# A nanobody against rice germin-like protein 8-14

The starting design is a nanobody (VHH) directed at germin-like protein 8-14 of Oryza sativa subsp. japonica. All structures and effects on binding described here are computed predictions, not measurements.

Target sequence: LTQDFCVADLTCSDTPAGYPCKASVGAGDFAYHGLAAAGNTSNLIKAAVTPAFVGQFPGVNGLGISAARLDIAVGGVVPLHTHPAASELLFVTQGTVAAGFITSSSNTVYTRTLYAGDIMVFPQGLLHYQYNAGQSAAVALVAFSGPNPGLQITDYALFANNLPSAIVEKVTFLDDAQVKKLKSVLGGSG

Starting nanobody: EVQLVESGGGLVQPGRSLTLSCAASGFTIKNLEMGWYRQAPGKQRELVAAIFGKITAYADSVKGRFTISRDNAKNSIYLQMNSLRPEDTALYYCAANKILLNDPYWGQGTQVTVSS

Folding the sequences together gives this model.
Amino acid sequence: LTQDFCVADLTCSDTPAGYPCKASVGAGDFAYHGLAAAGNTSNLIKAAVTPAFVGQFPGVNGLGISAARLDIAVGGVVPLHTHPAASELLFVTQGTVAAGFITSSSNTVYTRTLYAGDIMVFPQGLLHYQYNAGQSAAVALVAFSGPNPGLQITDYALFANNLPSAIVEKVTFLDDAQVKKLKSVLGGSG
Amino acid sequence: EVQLVESGGGLVQPGRSLTLSCAASGFTIKNLEMGWYRQAPGKQRELVAAIFGKITAYADSVKGRFTISRDNAKNSIYLQMNSLRPEDTALYYCAANKILLNDPYWGQGTQVTVSS
């Protein structure tokens, strides 16, 4: 930025350089209160990411950052996924989080158990996961190195779309019955 | 225009059944987590049931009585509510959400009232 800020004008379309700037701003544009409430973990994976991306928090537009709140109930898991557009910094505020990522250069798995006050980084584009390793709800603040990190969840990429079953079978070595069962469970086709 | 439109609410006696429908237009529900939420007067909105693909989750208070389902060809979800109780009285909302992200799109709601 050539000035201190560019609060997103969300009435305009996004551009490769970010959203256009609002003409008039106030102090409220630089704060976001939506992460104060816990996300709803009454779901399949018992985890929720409450975003504070540029679409929810226009004050971050052009600053090279965004945030989210991660809630993981006991037994919950954030499945293996990637953020194509940002690196992630995770700060555990409550409970116990087991996390890891997989390197692209050597397919090496780096893992750590994190307690309240601990941090971990997940490099941009790498597959990573988090799960609740404790006996109570886990909460983390997450920061990203961009306005919207993107999200691709690995098991859903394989089974929750129309990627041809024959391709999935060839690359996973699962048989046709197994692939079609997983697609049926996860809502895929093909 | 993006819309979620709920229908099927009404007044019913305790112990009876009701089926709610939610039709989506302007977007496809196939790859979204869809859910039913309810809000009783003076209370916060709570999850009743959620579905992604064929995978479902239910609030403890409705397990065994309510069943969520989806029909991708009709771009719709349903809530079958059996053995209705007075405490099920609420405004019922349909919601669409990307998996994992807590950023739902809401319908306008349909009223369910269970009383004698």
């Amino acid at each position: 930025l050539t000035q201190d800020f560019c609060v997103a004008d969300l009435t305009c379309s996004d551009t490769p350089a970010g959203y256009p700037c609002k003409a008039s701003v106030g102090a409220g544009d630089f704060a976001y209160h939506g992460l104060a409430a816990a996300g709803n973990t009454s779901n399949l994976i018992k985890a929720a990411v409450t975003p504070a991306f540029v679409g929810q928090f226009p004050g971050v537009n052009g600053l090279g950052i965004s945030a989210a709140r991660l809630d993981i109930a006991v037994g919950g898991v954030v499945p293996l996924h990637t953020h194509p557009a940002a690196s992630e910094l995770l700060f555990v505020t409550q409970g116990t989080v087991a996390a890891g990522f997989i390197t692209s250069s050597s397919n090496t798995v780096y893992t750590r158990t994190l307690y309240a006050g601990d941090i971990m980084v997940f490099p941009q584009g790498l597959l990573h996961y988090q799960y609740n390793a404790g006996q109570s709800a886990a909460v983390a603040l997450v920061a990203f190195s961009g306005p919207n990190p993107g999200l691709q969840i690995t098991d859903y990429a394989l089974f929750a779309n129309n990627l041809p079953s024959a391709i999935v079978e060839k690359v996973t070595f699962l048989d046709d019955a197994q692939v079609k069962k997983l697609k049926s469970v996860l809502g895929g086709s093909g | 225009e993006v819309q979620l439109v709920e229908s099927g609410g009404g007044l019913v006696q305790p112990g009876r059944s009701l089926t709610l429908s939610c039709a989506a237009s302007g977007f496809t529900i196939k790859n979204l987590e869809m859910g039913w939420y309810r809000q009783a007067p003076g209370k916060q909105r709570e999850l009743v049931a959620a579905i992604f693909g064929k995978i479902t989750a239910y609030a403890d208070s409705v397990k065994g009585r309510f069943t969520i389902s989806r029909d991708n060809a009709k771009n719709s979800i349903y809530l079958q509510m059996n053995s209705l109780r007075p405490e099920d009285t609420a405004l019922y909302y349909c919601a669409a959400n990307k998996i994992l992200l807590n950023d739902p799109y809401w319908g306008q709601g349909t009223q369910v009232t269970v009383s004698s």

Residues are numbered sequentially along each chain, not by an antibody scheme. The binder's CDR3 lies along a target strand, where L100 and N102 form backbone hydrogen bonds with target V49. In CDR2, F52 rests against target Y156, while K54 hydrogen-bonds to target S184 and V185 in a helix. Each step modifies the parent sequence, meaning the best design so far.

1. The first step is F52N/G53W/I55M/L101Y. In the parent, F52 meets target Y156, G53 grazes target V185 to G187, I55 contacts target L44, V185 and L186, and L101 touches target V49. Incorporating these substitutions is predicted to reduce affinity, so the parent stays. Y101 reaches target V49, F53 and L151, and W53 meets target Y156 and L186, but binder K54 loses its hydrogen bonds to the helix. The bulky tryptophan may displace CDR2.

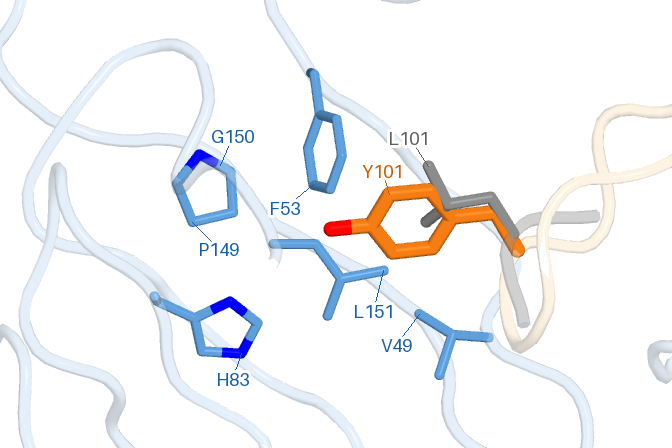
L101Y near target V49, F53 and L151, with the old side chain gray, the new one orange and target residues blue. The close-ups each come from a single predicted structure, whose polar contacts are dashed; the description keeps to bonds found in a majority of the models.

2. I99E/L100I/L101Y/N102M alters CDR3, where I99 touches target Y156, L100 sits among target I45, V49, V78 and L151, and L101 and N102 lie along target V49 and T50. With these substitutions, the modelled association seems to hold, and the parent is retained. I100 keeps most of the leucine's partners, Y101 bonds to the backbone of target V49, and M102 covers target V49, P51 and F53. The new contacts may offset those lost.

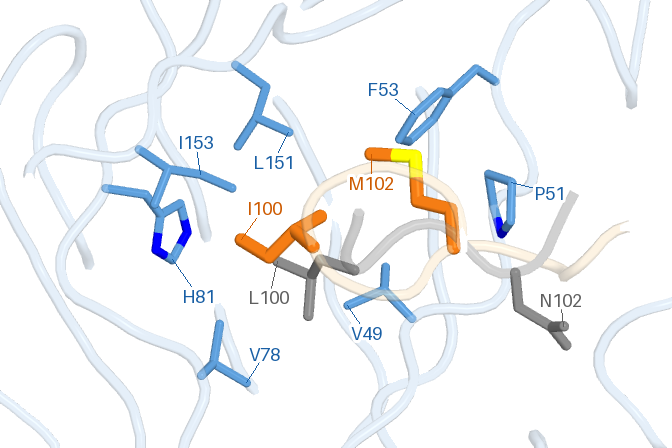
L100I and N102M near target V49, P51, F53, V78 and L151.

3. In K54H/A57N/I99W/D103Y, the outgoing K54 bonds to target S184 and V185, A57 brushes target L44, I99 touches target Y156, and D103 meets target P51 and Q56. Following this step, the binder is expected to bind about as tightly as the parent, which stays. W99 spreads from target I45 to Y156 and L186, but binder L47, F52 and I55 each lose a contact, suggesting a trade between parts of the interface.

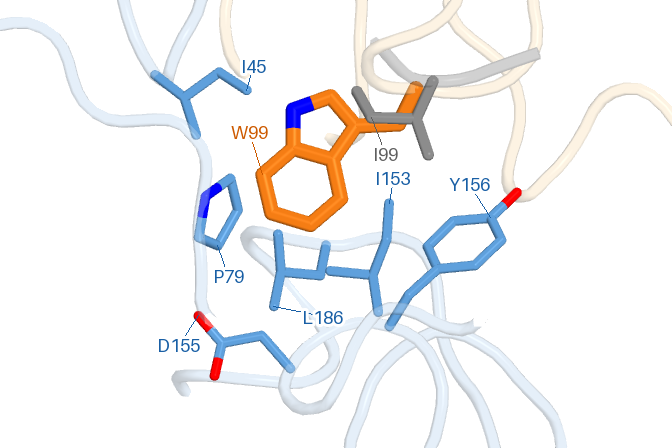
I99W near target I45, I153, Y156 and L186.

4. Next comes F52R/I55L/D103L/P104Y. F52 rests on target Y156, I55 on target L44, V185 and L186, and D103 on target P51 while bonding to Q56; P104 has no stable partner. Incorporating the set is predicted to boost affinity, and it becomes the parent. R52 keeps target Y156 and adds a salt bridge to target D155, while Y104 lies against target N40 and hydrogen-bonds to it. L55 and L103 retain target V185 and P51, respectively. The added polar interactions plausibly help, though no substitution is isolated.

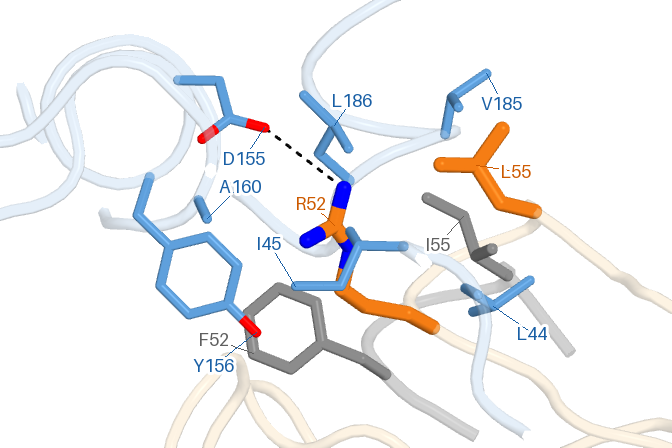
F52R and I55L near target L44, D155, Y156 and V185.

5. M34L/R52F/N102D/Y104F replaces M34, which lacks steady target contact, R52 at target D155 and Y156, N102 along the target strand, and Y104 at target N40. With these changes, the computed association seems to deteriorate sharply, and they are dropped. F52 finds hydrophobic partners but forms no salt bridge, D102 loses target T50, and F104 touches target N40 without a hydrogen bond. Similar shape apparently does not make up for the lost polar interactions.

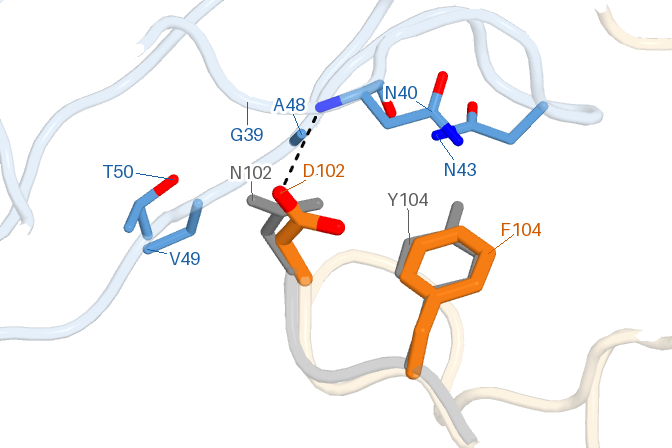
N102D and Y104F near target N40, A48, V49 and T50.

6. N31Q/L32W/E33N/G53I acts mainly on CDR1. N31 bonds through its backbone to target Y156, which L32 grazes; E33 contacts target N43 and bonds to the backbone of target L44; G53 skims target S184 to G187. Following these substitutions, the binder is expected to bind less tightly, and the parent stands. N33 scarcely reaches target L44, and as I53 settles on target V185 to G187, binder K54 loses its backbone bond. As in step 1, a side chain at binder position 53 may crowd the helix.

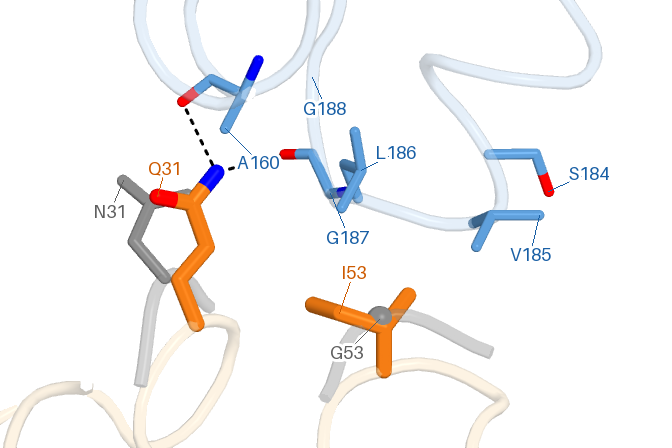
N31Q and G53I near target A160, V185, L186 and G187.

7. R52D/L101K replaces the arginine paired with target D155 and the leucine lying on target V49 and L151. Incorporating the pair is predicted to reduce affinity greatly, and it is discarded. The binder cannot be placed reliably, so any explanation rests on chemistry. Aspartate would face a like charge, and lysine would bring a charge onto a nonpolar patch.

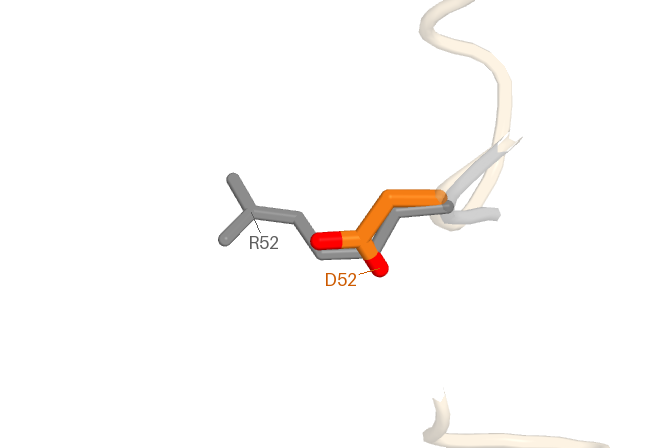
R52D, with the old binder laid onto the new pose and no target residue near enough to draw.

8. L100G/L101I changes two leucines that share target V49 and L151, with L100 also reaching target I45 and V78. With this pair, the modelled association seems to deteriorate severely, leaving the parent in place. No dependable arrangement of the complex emerges. Glycine probably empties a hydrophobic site and loosens the loop, although the isoleucine's part is not separated.

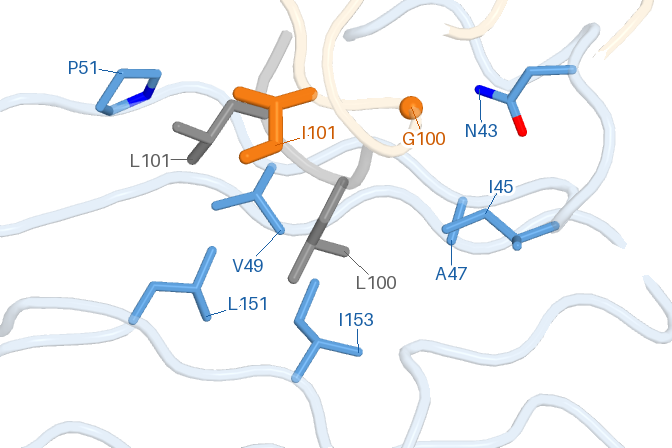
L100G and L101I near target I45, V49, P51 and L151.

9. R52F/L100G/N102D/Y104F alters the residues that engage target D155, V78, T50 and N40, respectively. Following this step, the binder is predicted to bind far less tightly, and the parent is kept. Its position on the target is again uncertain. The result is consistent with steps 5 and 8, whose likely polar and hydrophobic losses are combined here.

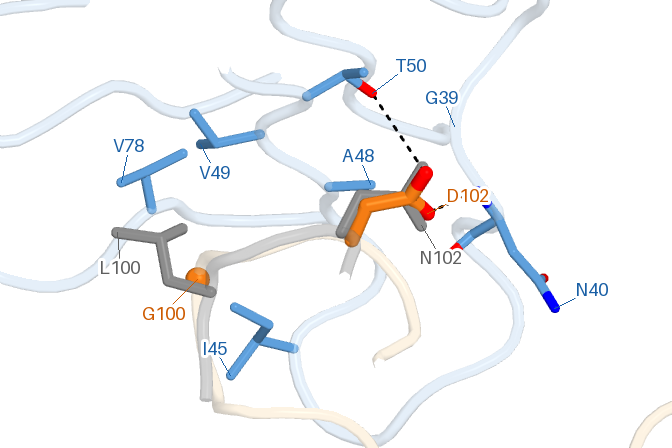
N102D and L100G near target N40, I45, V49, T50 and V78.

10. N97H/L101W replaces N97, which has no lasting target contact, and L101, which lies on target V49 and L151. Incorporating both is predicted to boost affinity greatly, giving a new parent. W101 keeps those partners and adds target F53, whereas H97 only brushes target N43. The broad indole ring probably covers this hydrophobic patch more fully than leucine does.

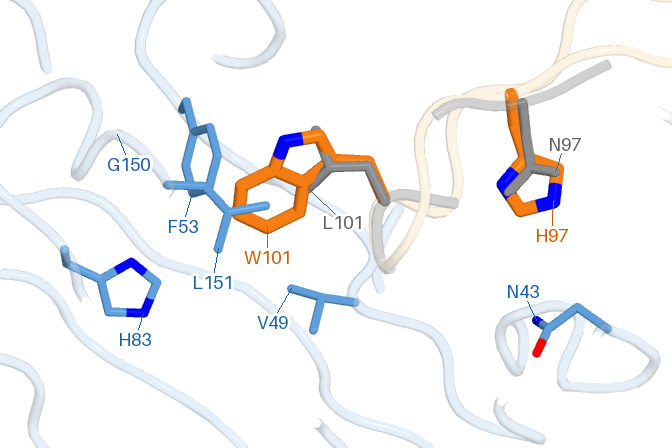
L101W and N97H near target N43, V49, F53 and L151.

11. L55I/Y104P restores two starting residues. In the current parent, L55 touches target L44 and Y104 bonds to target N40. With the reversions, the computed association seems to deteriorate markedly, so neither is kept. I55 adds target V185 and L186, but P104 makes no steady contact, and binder N102 loses its bond to the backbone of target N40. Releasing that target loop is the likelier cause.

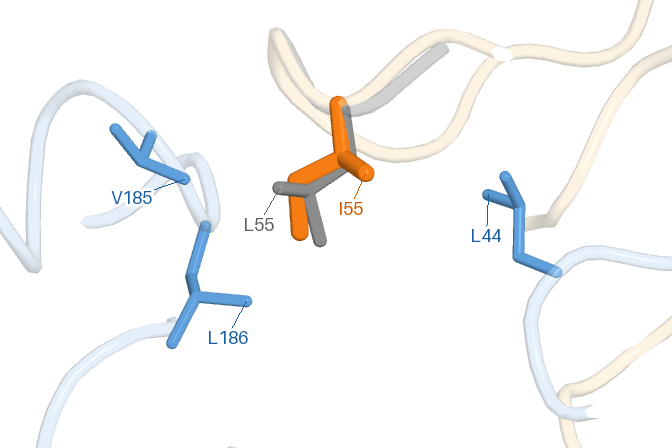
L55I near target L44, V185 and L186.

12. W101L alone removes the ring lying on target V49, F53 and L151. Following this substitution, the binder is expected to bind less tightly, so tryptophan stays. L101 makes only glancing contact with target V49. This isolates a predicted benefit of tryptophan over leucine, while leaving the contribution of binder H97 open.

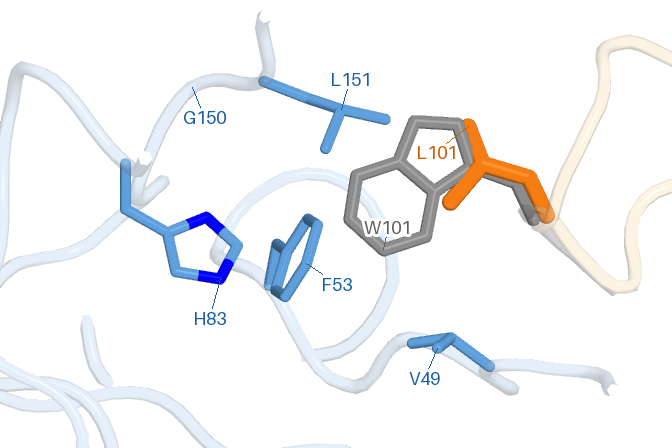
W101L near target V49, F53 and L151.

13. A57G removes a methyl group from a residue that just reaches target L44. Incorporating it is predicted to boost affinity, and the variant becomes the parent. G57 touches the same residue just as lightly, so the contacts do not explain the gain.

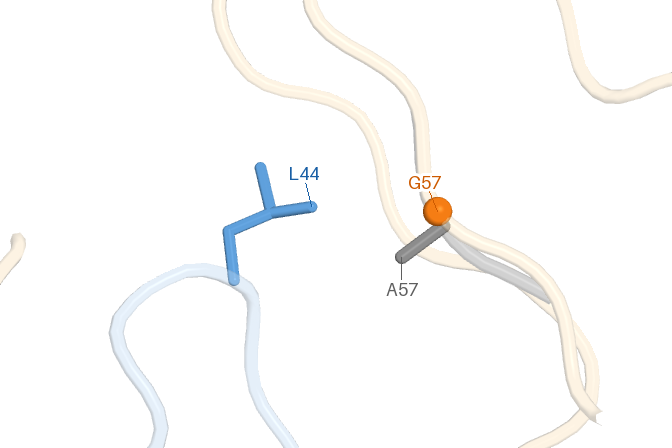
A57G near target L44.

14. R52Q/W101I replaces R52, which now rests on target Y156 without the salt bridge, and W101, on target V49, F53 and L151. With these substitutions, the modelled association seems to hold, and the parent remains. Q52 keeps target Y156 and bonds to the backbone of target L186, I101 meets target P51 and L151, and binder L100 gains target I45 and A47. These adjustments may compensate for the missing ring, and neither arginine nor tryptophan appears indispensable.

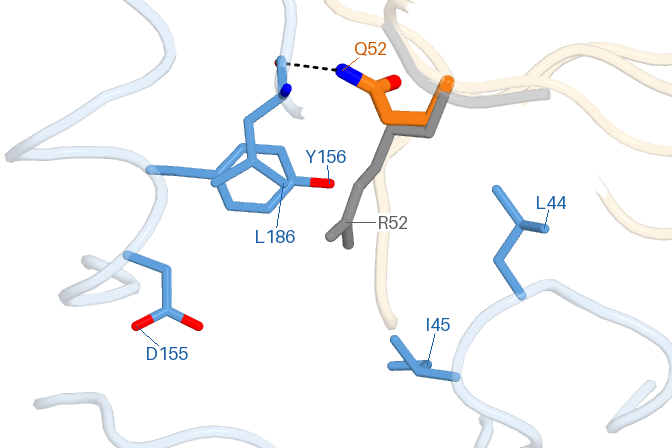
R52Q near target D155, Y156 and L186.

The best design overall comes from step 13 and carries F52R/I55L/A57G/N97H/L101W/D103L/P104Y. It is predicted to bind far better than the starting design, with a confidently modelled interface.

Final nanobody: EVQLVESGGGLVQPGRSLTLSCAASGFTIKNLEMGWYRQAPGKQRELVAAIRGKLTGYADSVKGRFTISRDNAKNSIYLQMNSLRPEDTALYYCAAHKILWNLYYWGQGTQVTVSS

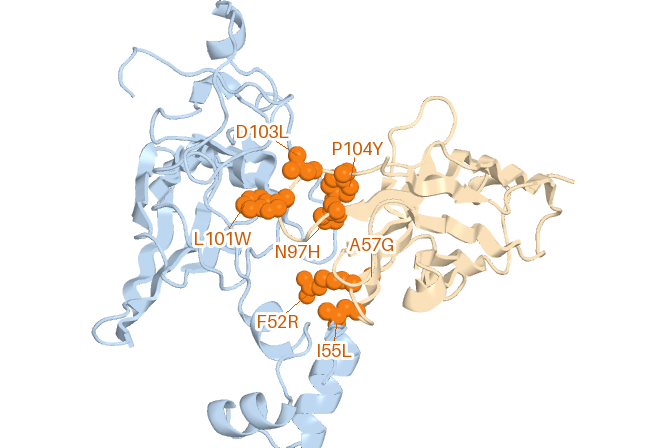
The whole final complex, with the target pale blue, the binder pale orange and side chains that differ from the start as orange spheres.

The predictions favor a CDR3 that pairs with the backbone of target V49 and covers the nearby hydrophobic surface. Binder position 100 suits leucine, with isoleucine tolerated in one combination. Position 101 prefers tryptophan to leucine, although isoleucine holds alongside Q52. Beside this core, the favored designs keep binder N102 and Y104 for hydrogen bonds to target T50 and N40.

In CDR2, the predictions favor a long polar side chain, arginine or glutamine, at position 52 against target Y156. They also favor glycine at 57 and, less certainly, at 53, where it may leave binder K54 room to bond with the target helix. The changes to avoid, all judged from combined substitutions, are glycine at binder position 100, bulk at 53, aspartate at 52 together with lysine at 101, and loss of the hydrogen bonds at 102 and 104.